The starting design is a helical minibinder of 78 residues, modelled against muconolactone delta-isomerase from Kribbella sp. VKM Ac-2566.

Target: MKFLAVVSPRAGVGLAELAPLRRAEADYVWSHYVTGVVREFYHRTDKLGAVLILEIDDAQTGHRVLDGLPMLQAGLLTYELLSLAPFTLIADLFGDDAEAEA

Starting design: GPSSRPESYREEERLEDRLYALLIQLRDAGGDKELSERLKAEILSTIRQLRSLGSRYWNYYYGDIAEEEADELFEANQ

Co-folded model of the target and the binder:
């Protein structure tokens, strides 16, 4: 299953607080990319923050993975974890015959 | 060529480490206004050097974030 993790610094936390943990954070994310748990990783361009796409079985696994982030363990970040499903409206482009039968 | 790219990466890495150290010093300067002014000037100079390396990473993503943080820390010290 796919999950979207939106990761943000806590109030008052900036690059000065995050910088000492940069390498450890990158190593953690990369190790989970290699195993296929993290599929994509991005920085936001509108503010300091990150977005991760996770391929996991359930939300509890997602919380365990995110809670293991070094910057989260240091109390510097928060996150939202959103469950994703396919955008099923796309199927309507290919279902004309199904509508005709109804 | 390809040999200039590794040197540019090392220069960028060194400037980044300097920038983060300066940001930490500015946060820790507290009410020392003279020190805060010097640190902010050094931060802005370091950001300009990072931008001049042509890195899209600094020109598009982190340059503005770092400048905004420096301004916020400076104002907090006033």

The binder lays its first and third helices against the target. From helix 1, Y20, L23, I24 and R27 meet the short target helix running from L15 to R22. From helix 3, I65 and E69 converge on target L15, while Y61 and Y62 reach target T45 and H43. Every structure and every change in binding described here is a computer prediction, with nothing measured in the laboratory.

Q: What does Y62N do to the starting design? This helix 3 tyrosine lies against target H43 and hydrogen-bonds to it.

A: Predicted binding is reduced. N62 finds no lasting partner, and the binder docks differently. Asparagine is probably too short to replace the ring and its hydroxyl.

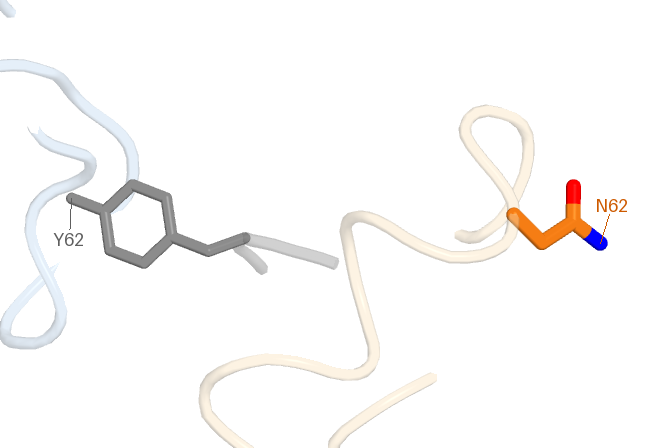
Y62N in the new pose, with the overlaid old side chain gray and the new one orange; target residues, blue in these close-ups, are too distant to appear. Throughout, dashed lines are the polar contacts of just the one model drawn; the description keeps to bonds found in a majority of the models.

Q: How does Y62I fare, putting a branched hydrocarbon in place of that ring beside target H43?

A: The variant is a poorer predicted binder. The pose changes, and I62 only grazes target L15 and R22. Both replacements give up H43, suggesting that this contact helps position the starting design.

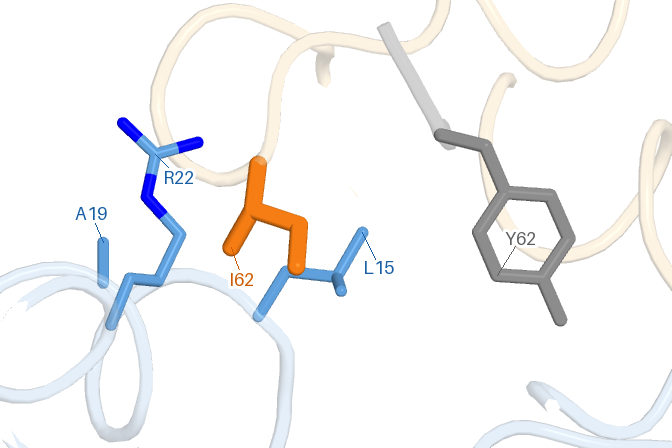
Y62I in the new pose, near target L15, A19 and R22.

Q: What about Y20M+I65W+A66V+E69F? Binder Y20 covers target L15, A19 and R22, I65 meets L15 and L48, and A66 brushes L15. E69 lies against G14 and L15 and hydrogen-bonds to the backbone of L15 and A16.

A: Predicted binding is reduced. In an altered pose, W65 rests on target R22, M20 skims F41 and Y42, F69 skims R23, and V66 holds nothing. All four positions leave target L15, though the blame cannot be divided among them.

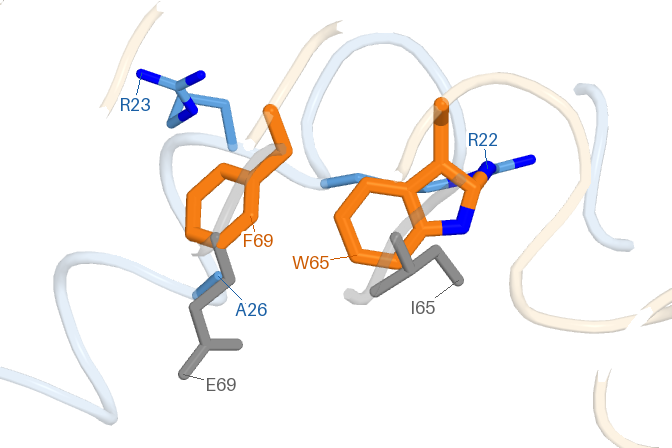
I65W and E69F in the new pose, with target R22, R23 and A26.

Q: Binder R27, on helix 1, forms a salt bridge with target E17. What follows from R27M?

A: Predicted binding is greatly reduced, and the model cannot place the binder reliably. Methionine is long and flexible but uncharged, so the lost salt bridge is the likely cause.

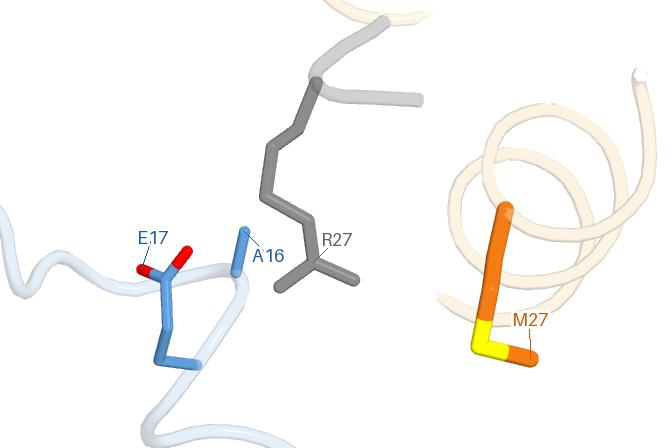
R27M laid onto the earlier pose, beside target A16 and E17.

Q: What happens with Y20W+R27V+Y57Q+I65M? Binder Y20, R27 and I65 hold the target's short helix, and Y57, in a loop, lightly touches target H43.

A: This is a poorer predicted binder, and it sits differently. M65 keeps target L15 and Q57 grazes T45, but W20 moves to Y33 and E40 through Y42, and V27 to W30, Y33 and V34. The new hydrophobic contacts apparently do not repay the loss of the original ones.

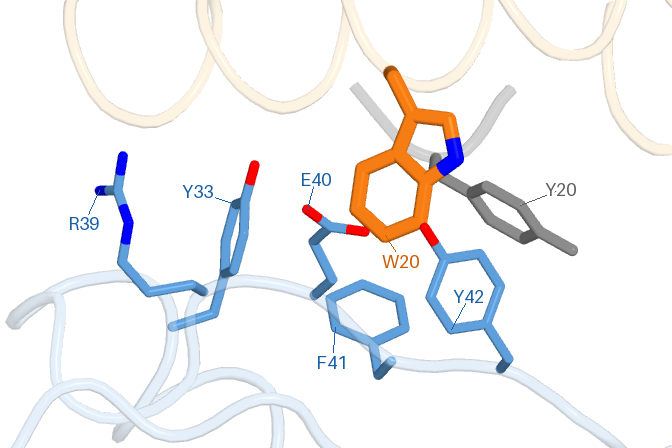
Y20W in the new pose, among target Y33, E40, F41 and Y42.

Q: And R27L, which offers leucine where arginine pairs with target E17?

A: Predicted binding is reduced, with no dependable pose. Leucine has nothing to offer a carboxylate.

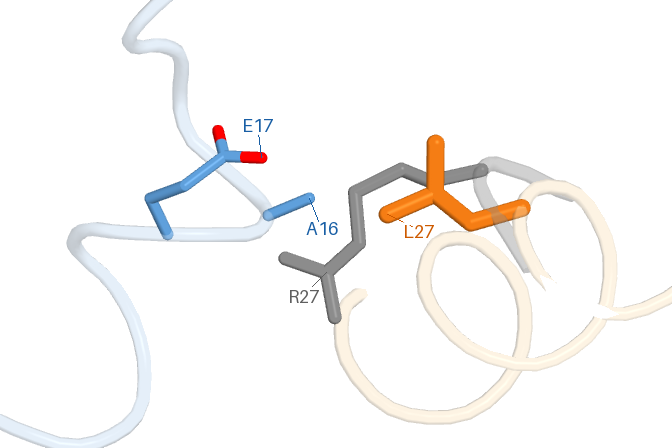
R27L superimposed on the earlier pose, near target A16 and E17.

Q: What does R27N do, setting a polar amide opposite target E17?

A: It yields a poorer predicted binder whose placement is uncertain. With the methionine and leucine results, this suggests that the site needs positive charge at the end of a long side chain.

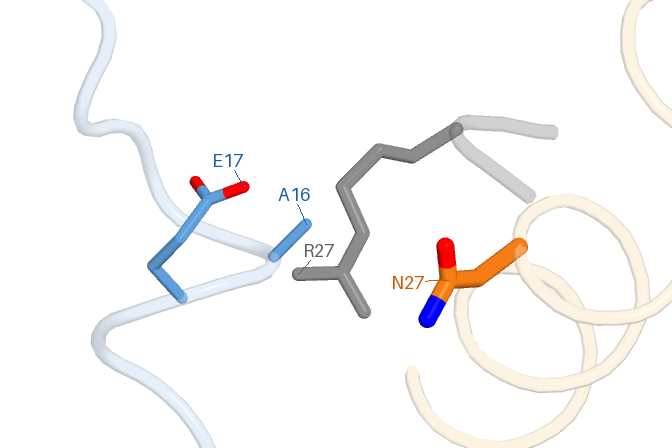
R27N on the earlier pose, with target A16 and E17.

Q: How does R27Y+Y57M+Y60Q+A66S compare? Binder R27 pairs with target E17, Y57 and A66 brush H43 and L15 respectively, and Y60 has no regular partner.

A: Predicted binding is sharply reduced, and no clear pose emerges. Losing R27 could account for this, but the other substitutions may contribute.

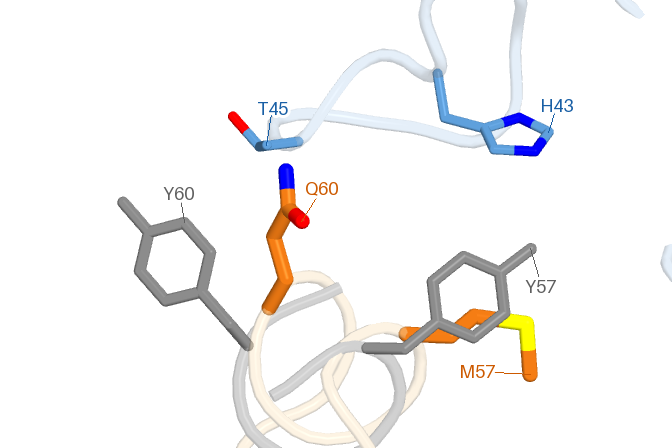
Y60Q and Y57M laid onto the earlier pose, near target H43 and T45.

Q: What comes of S52A+Y60P+Y62I+I65Q? Binder S52, in helix 2, and Y60, early in helix 3, make no consistent target contact. Y62 holds target H43, and I65 meets L15 and L48.

A: Predicted binding is greatly improved, and this variant becomes the current lead. I62 now rests against target L15, Q65 keeps L15 and L48, and A52 and P60 stay off the target. Binder R27 adds a hydrogen bond to the target's A16 backbone, while binder N59 bonds to the R44 backbone and leans on T45.

Y62I was unfavorable alone, so its effect appears to depend on its companions. Proline often suits the first turn of a helix and might help position N59, but no substitution can be credited individually.

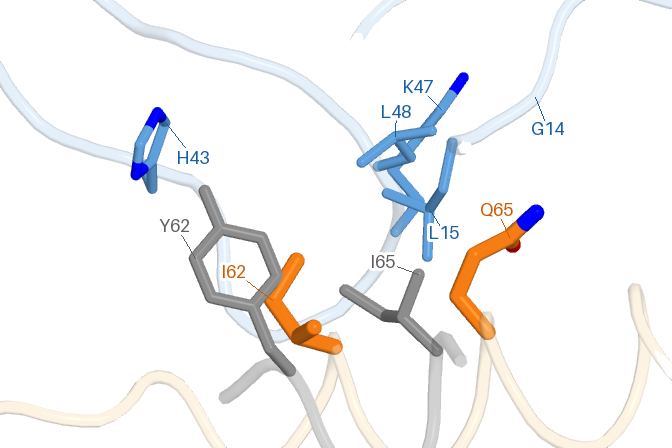
I65Q and Y62I, with target G14, L15, H43, K47 and L48.

Q: What does D17L+L23M+Y61V+E69Y do to the current lead? Here binder D17 forms a salt bridge with target R22, L23 touches L15, Y61 spans the loop from T45 to L48, and E69 bonds to the L15 and A16 backbone.

A: The result is a much poorer predicted binder that cannot be placed with confidence. Removing both carboxylates, and the polar contacts they make, is a plausible cause.

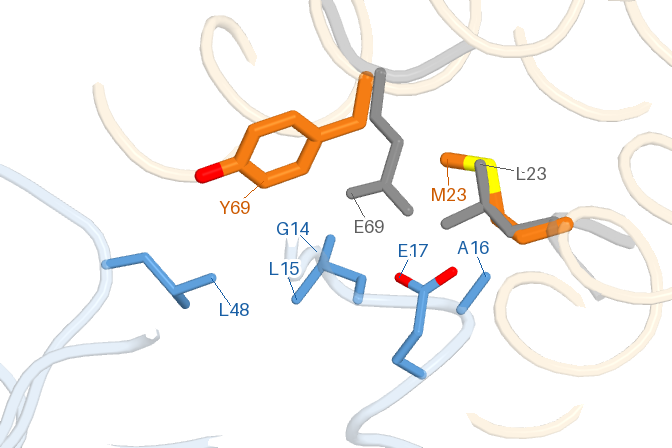
E69Y and L23M on the earlier pose, with target G14 through E17 and L48.

Q: What about Y20E+I24M+Y61R+E69D? Binder Y20 covers target L15, A19 and R22, I24 meets A16 and P20, Y61 lines the T45 loop, and E69 engages G14 through A16.

A: Predicted binding is greatly reduced. E20 gains a salt bridge with target R22 but loses L15, M24 keeps its partners, and R61 touches only T45 and K47. The shorter D69 bonds to the L15 backbone but no longer to A16. The new charge pair seems insufficient to offset the looser hold on the target helix.

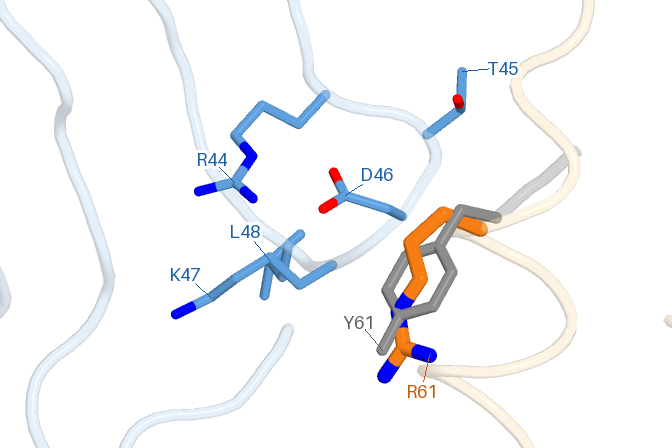
Y61R beside the target loop from R44 to L48.

Q: Binder Y61 lies along target T45, D46, K47 and L48. What is the effect of Y61A?

A: This is a much better predicted binder and takes over as the current lead. A61 touches just T45 and K47, and binder P60 now reaches T45 as well. The ring may have crowded this loop, whereas a methyl group could let helix 3 settle closer. Alanine also favors helix formation.

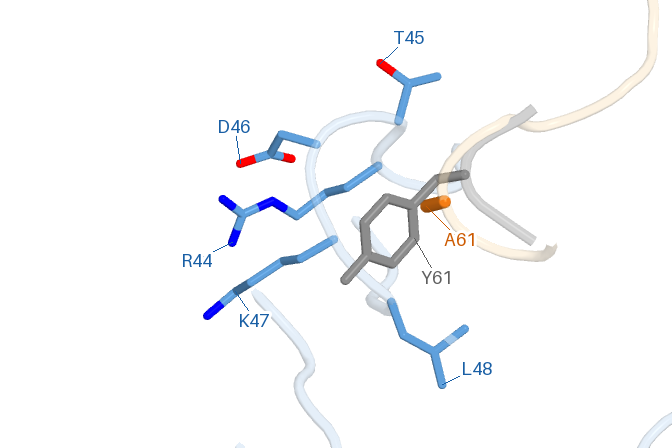
Y61A next to target R44, T45, D46, K47 and L48.

Q: How does the current lead respond to Y20R+I24R+Q65A+E69G? Binder Y20 and I24 cover the target's short helix, Q65 meets L15 and L48, and E69 bonds to the L15 and A16 backbone.

A: Predicted binding is heavily reduced, leaving no trustworthy pose. The arginines bring charge to a largely nonpolar patch near target R22, while alanine and glycine strip away side chains around L15. Either could be damaging.

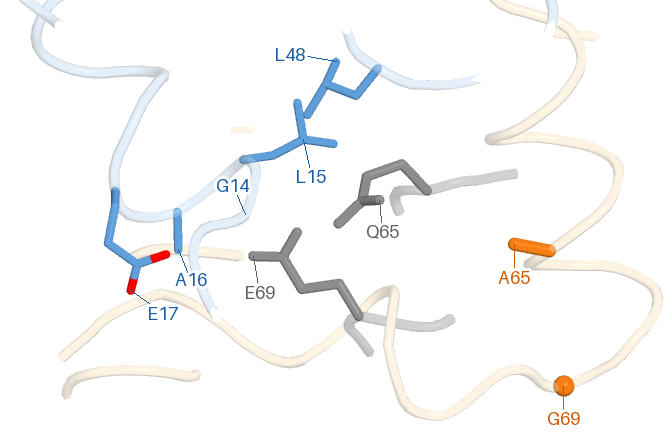
E69G and Q65A over the earlier pose, with target G14 through E17 and L48.

Q: What follows from D17S+I62L+A66G+E69D? Binder D17 pairs with target R22, I62 rests on L15, A66 brushes it, and E69 bonds to its backbone.

A: The variant is a far poorer predicted binder, with its position unresolved. Serine cannot form the salt bridge, glycine may loosen helix 3, and aspartate shortens the reach from position 69. Their separate effects are unknown.

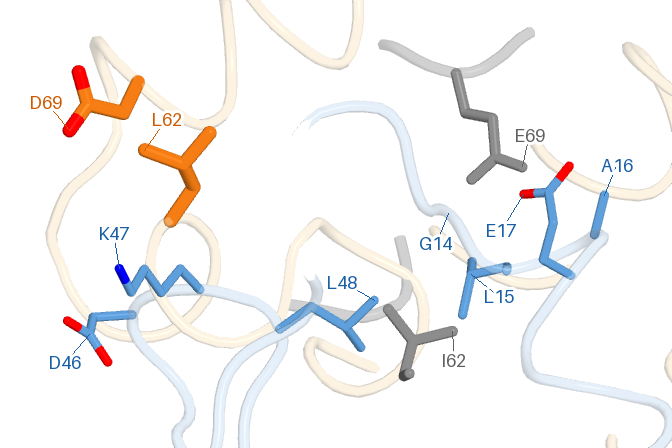
E69D and I62L on the earlier pose, with target G14 through E17 and D46 through L48.

Q: And Y20F+N59D+I62V+E69D? Binder Y20, I62 and E69 all touch target L15, while N59 bonds to the R44 backbone and contacts T45.

A: Predicted binding is greatly reduced, and the model settles on no firm pose. Each substitution looks conservative, yet three trim side chains around target L15, and N59D removes a hydrogen-bond donor while adding charge near target D46. The fit may tolerate little change.

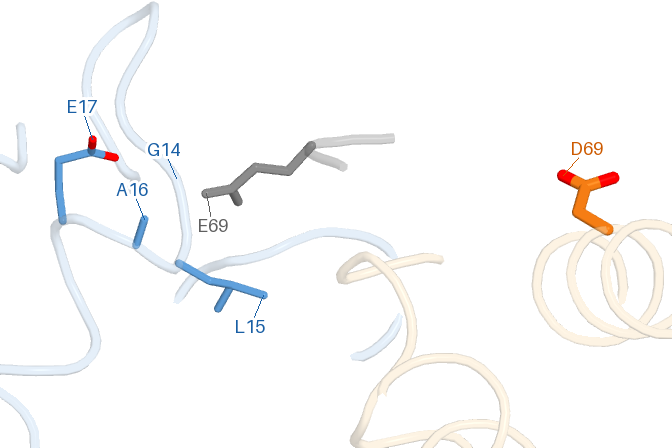
E69D laid onto the earlier pose, beside target G14 through E17.

Q: What does D17A+Y20F+I24V+E69N bring? Binder D17 pairs with target R22, Y20 and I24 cover the same helix, and E69 bonds to its first residues.

A: It makes a much poorer predicted binder. The pose shifts, with F20 against target Y42, V24 grazing Y33, and A17 and N69 disengaged. Without the charged anchors, the binder may have too little to keep it in register.

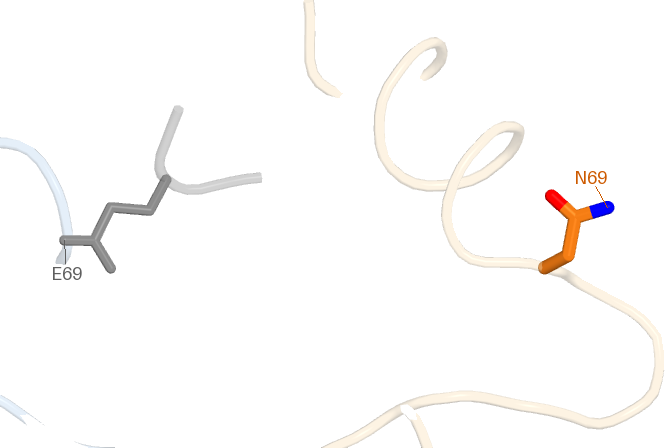
E69N in the new pose, with no target residue close enough to draw.

Q: Binder E69 bonds to the target's L15 and A16 backbone, and also lies near the like charge of target E17. What does E69H do?

A: Predicted binding is greatly reduced. H69 touches G14 and A16 and hydrogen-bonds to E17, but the backbone bonds from this position disappear. Binder Q65 picks up G14 and a bond to the L15 backbone, apparently without making up the loss. A carboxylate suits the exposed backbone NH groups at the start of a helix, and that benefit seems to outweigh the nearby repulsion.

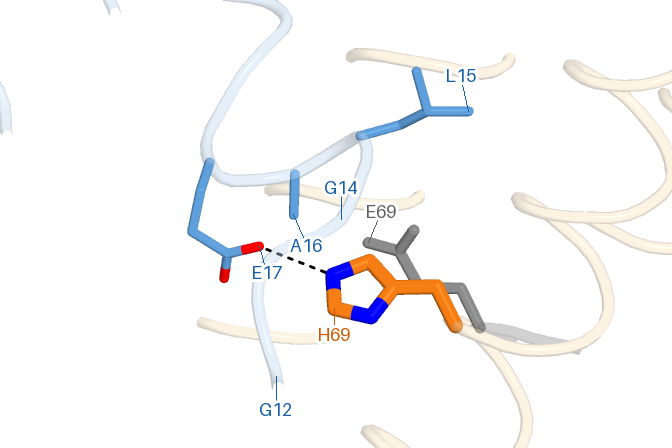
E69H with target G12, G14, L15, A16 and E17.

Q: What about E69L, which puts a nonpolar side chain against that same stretch of target backbone?

A: This is a far poorer predicted binder, with no reliable placement. Leucine cannot accept hydrogen bonds, which supports the idea that glutamate caps the target helix.

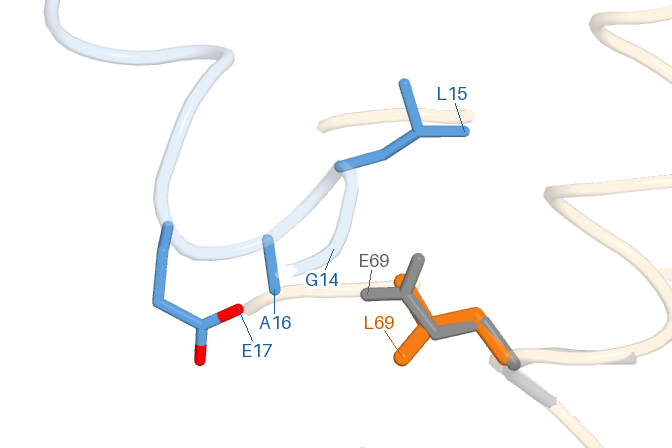
E69L on the earlier pose, near target G14 through E17.

The best design overall carries S52A+Y60P+Y61A+Y62I+I65Q. It is a much better predicted binder than the starting design, and its interface is modelled with confidence.

Final design: GPSSRPESYREEERLEDRLYALLIQLRDAGGDKELSERLKAEILSTIRQLRALGSRYWNPAIGDQAEEEADELFEANQ

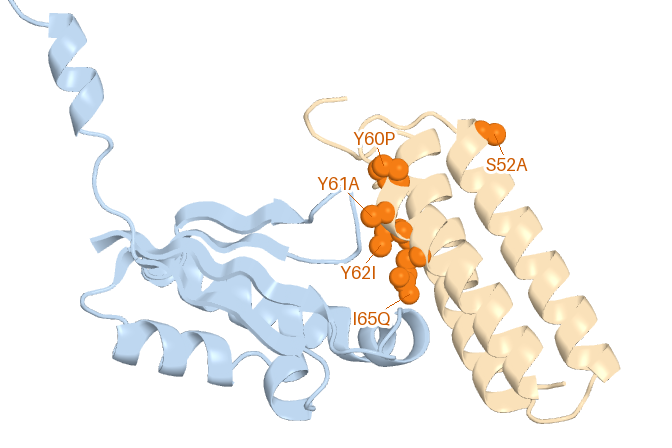
The final complex, with the target pale blue, the binder pale orange and the substituted side chains as orange spheres.

Against this target, the predictions favor a nonpolar center flanked by precisely placed polar groups. Binder Y20, L23, I62 and the carbon chain of Q65 surround target L15, and I24 covers A16 and P20. Binder E69 caps the target helix at L15 and A16, and R27 pairs with target E17. Single substitutions give the clearest support to that glutamate and that arginine. Binder D17 pairs with target R22, although its value is never tested alone.

Along the target loop from R44 to L48, the predictions favor a compact surface: N59 for the backbone hydrogen bond, P60 against T45, and a small alanine at 61. Isoleucine at 62 is favored only in the company of other substitutions. They argue against neutralizing R27, replacing E69 merely to remove a like-charge neighbor, keeping a bulky ring at 61, or trimming several side chains around target L15 at once.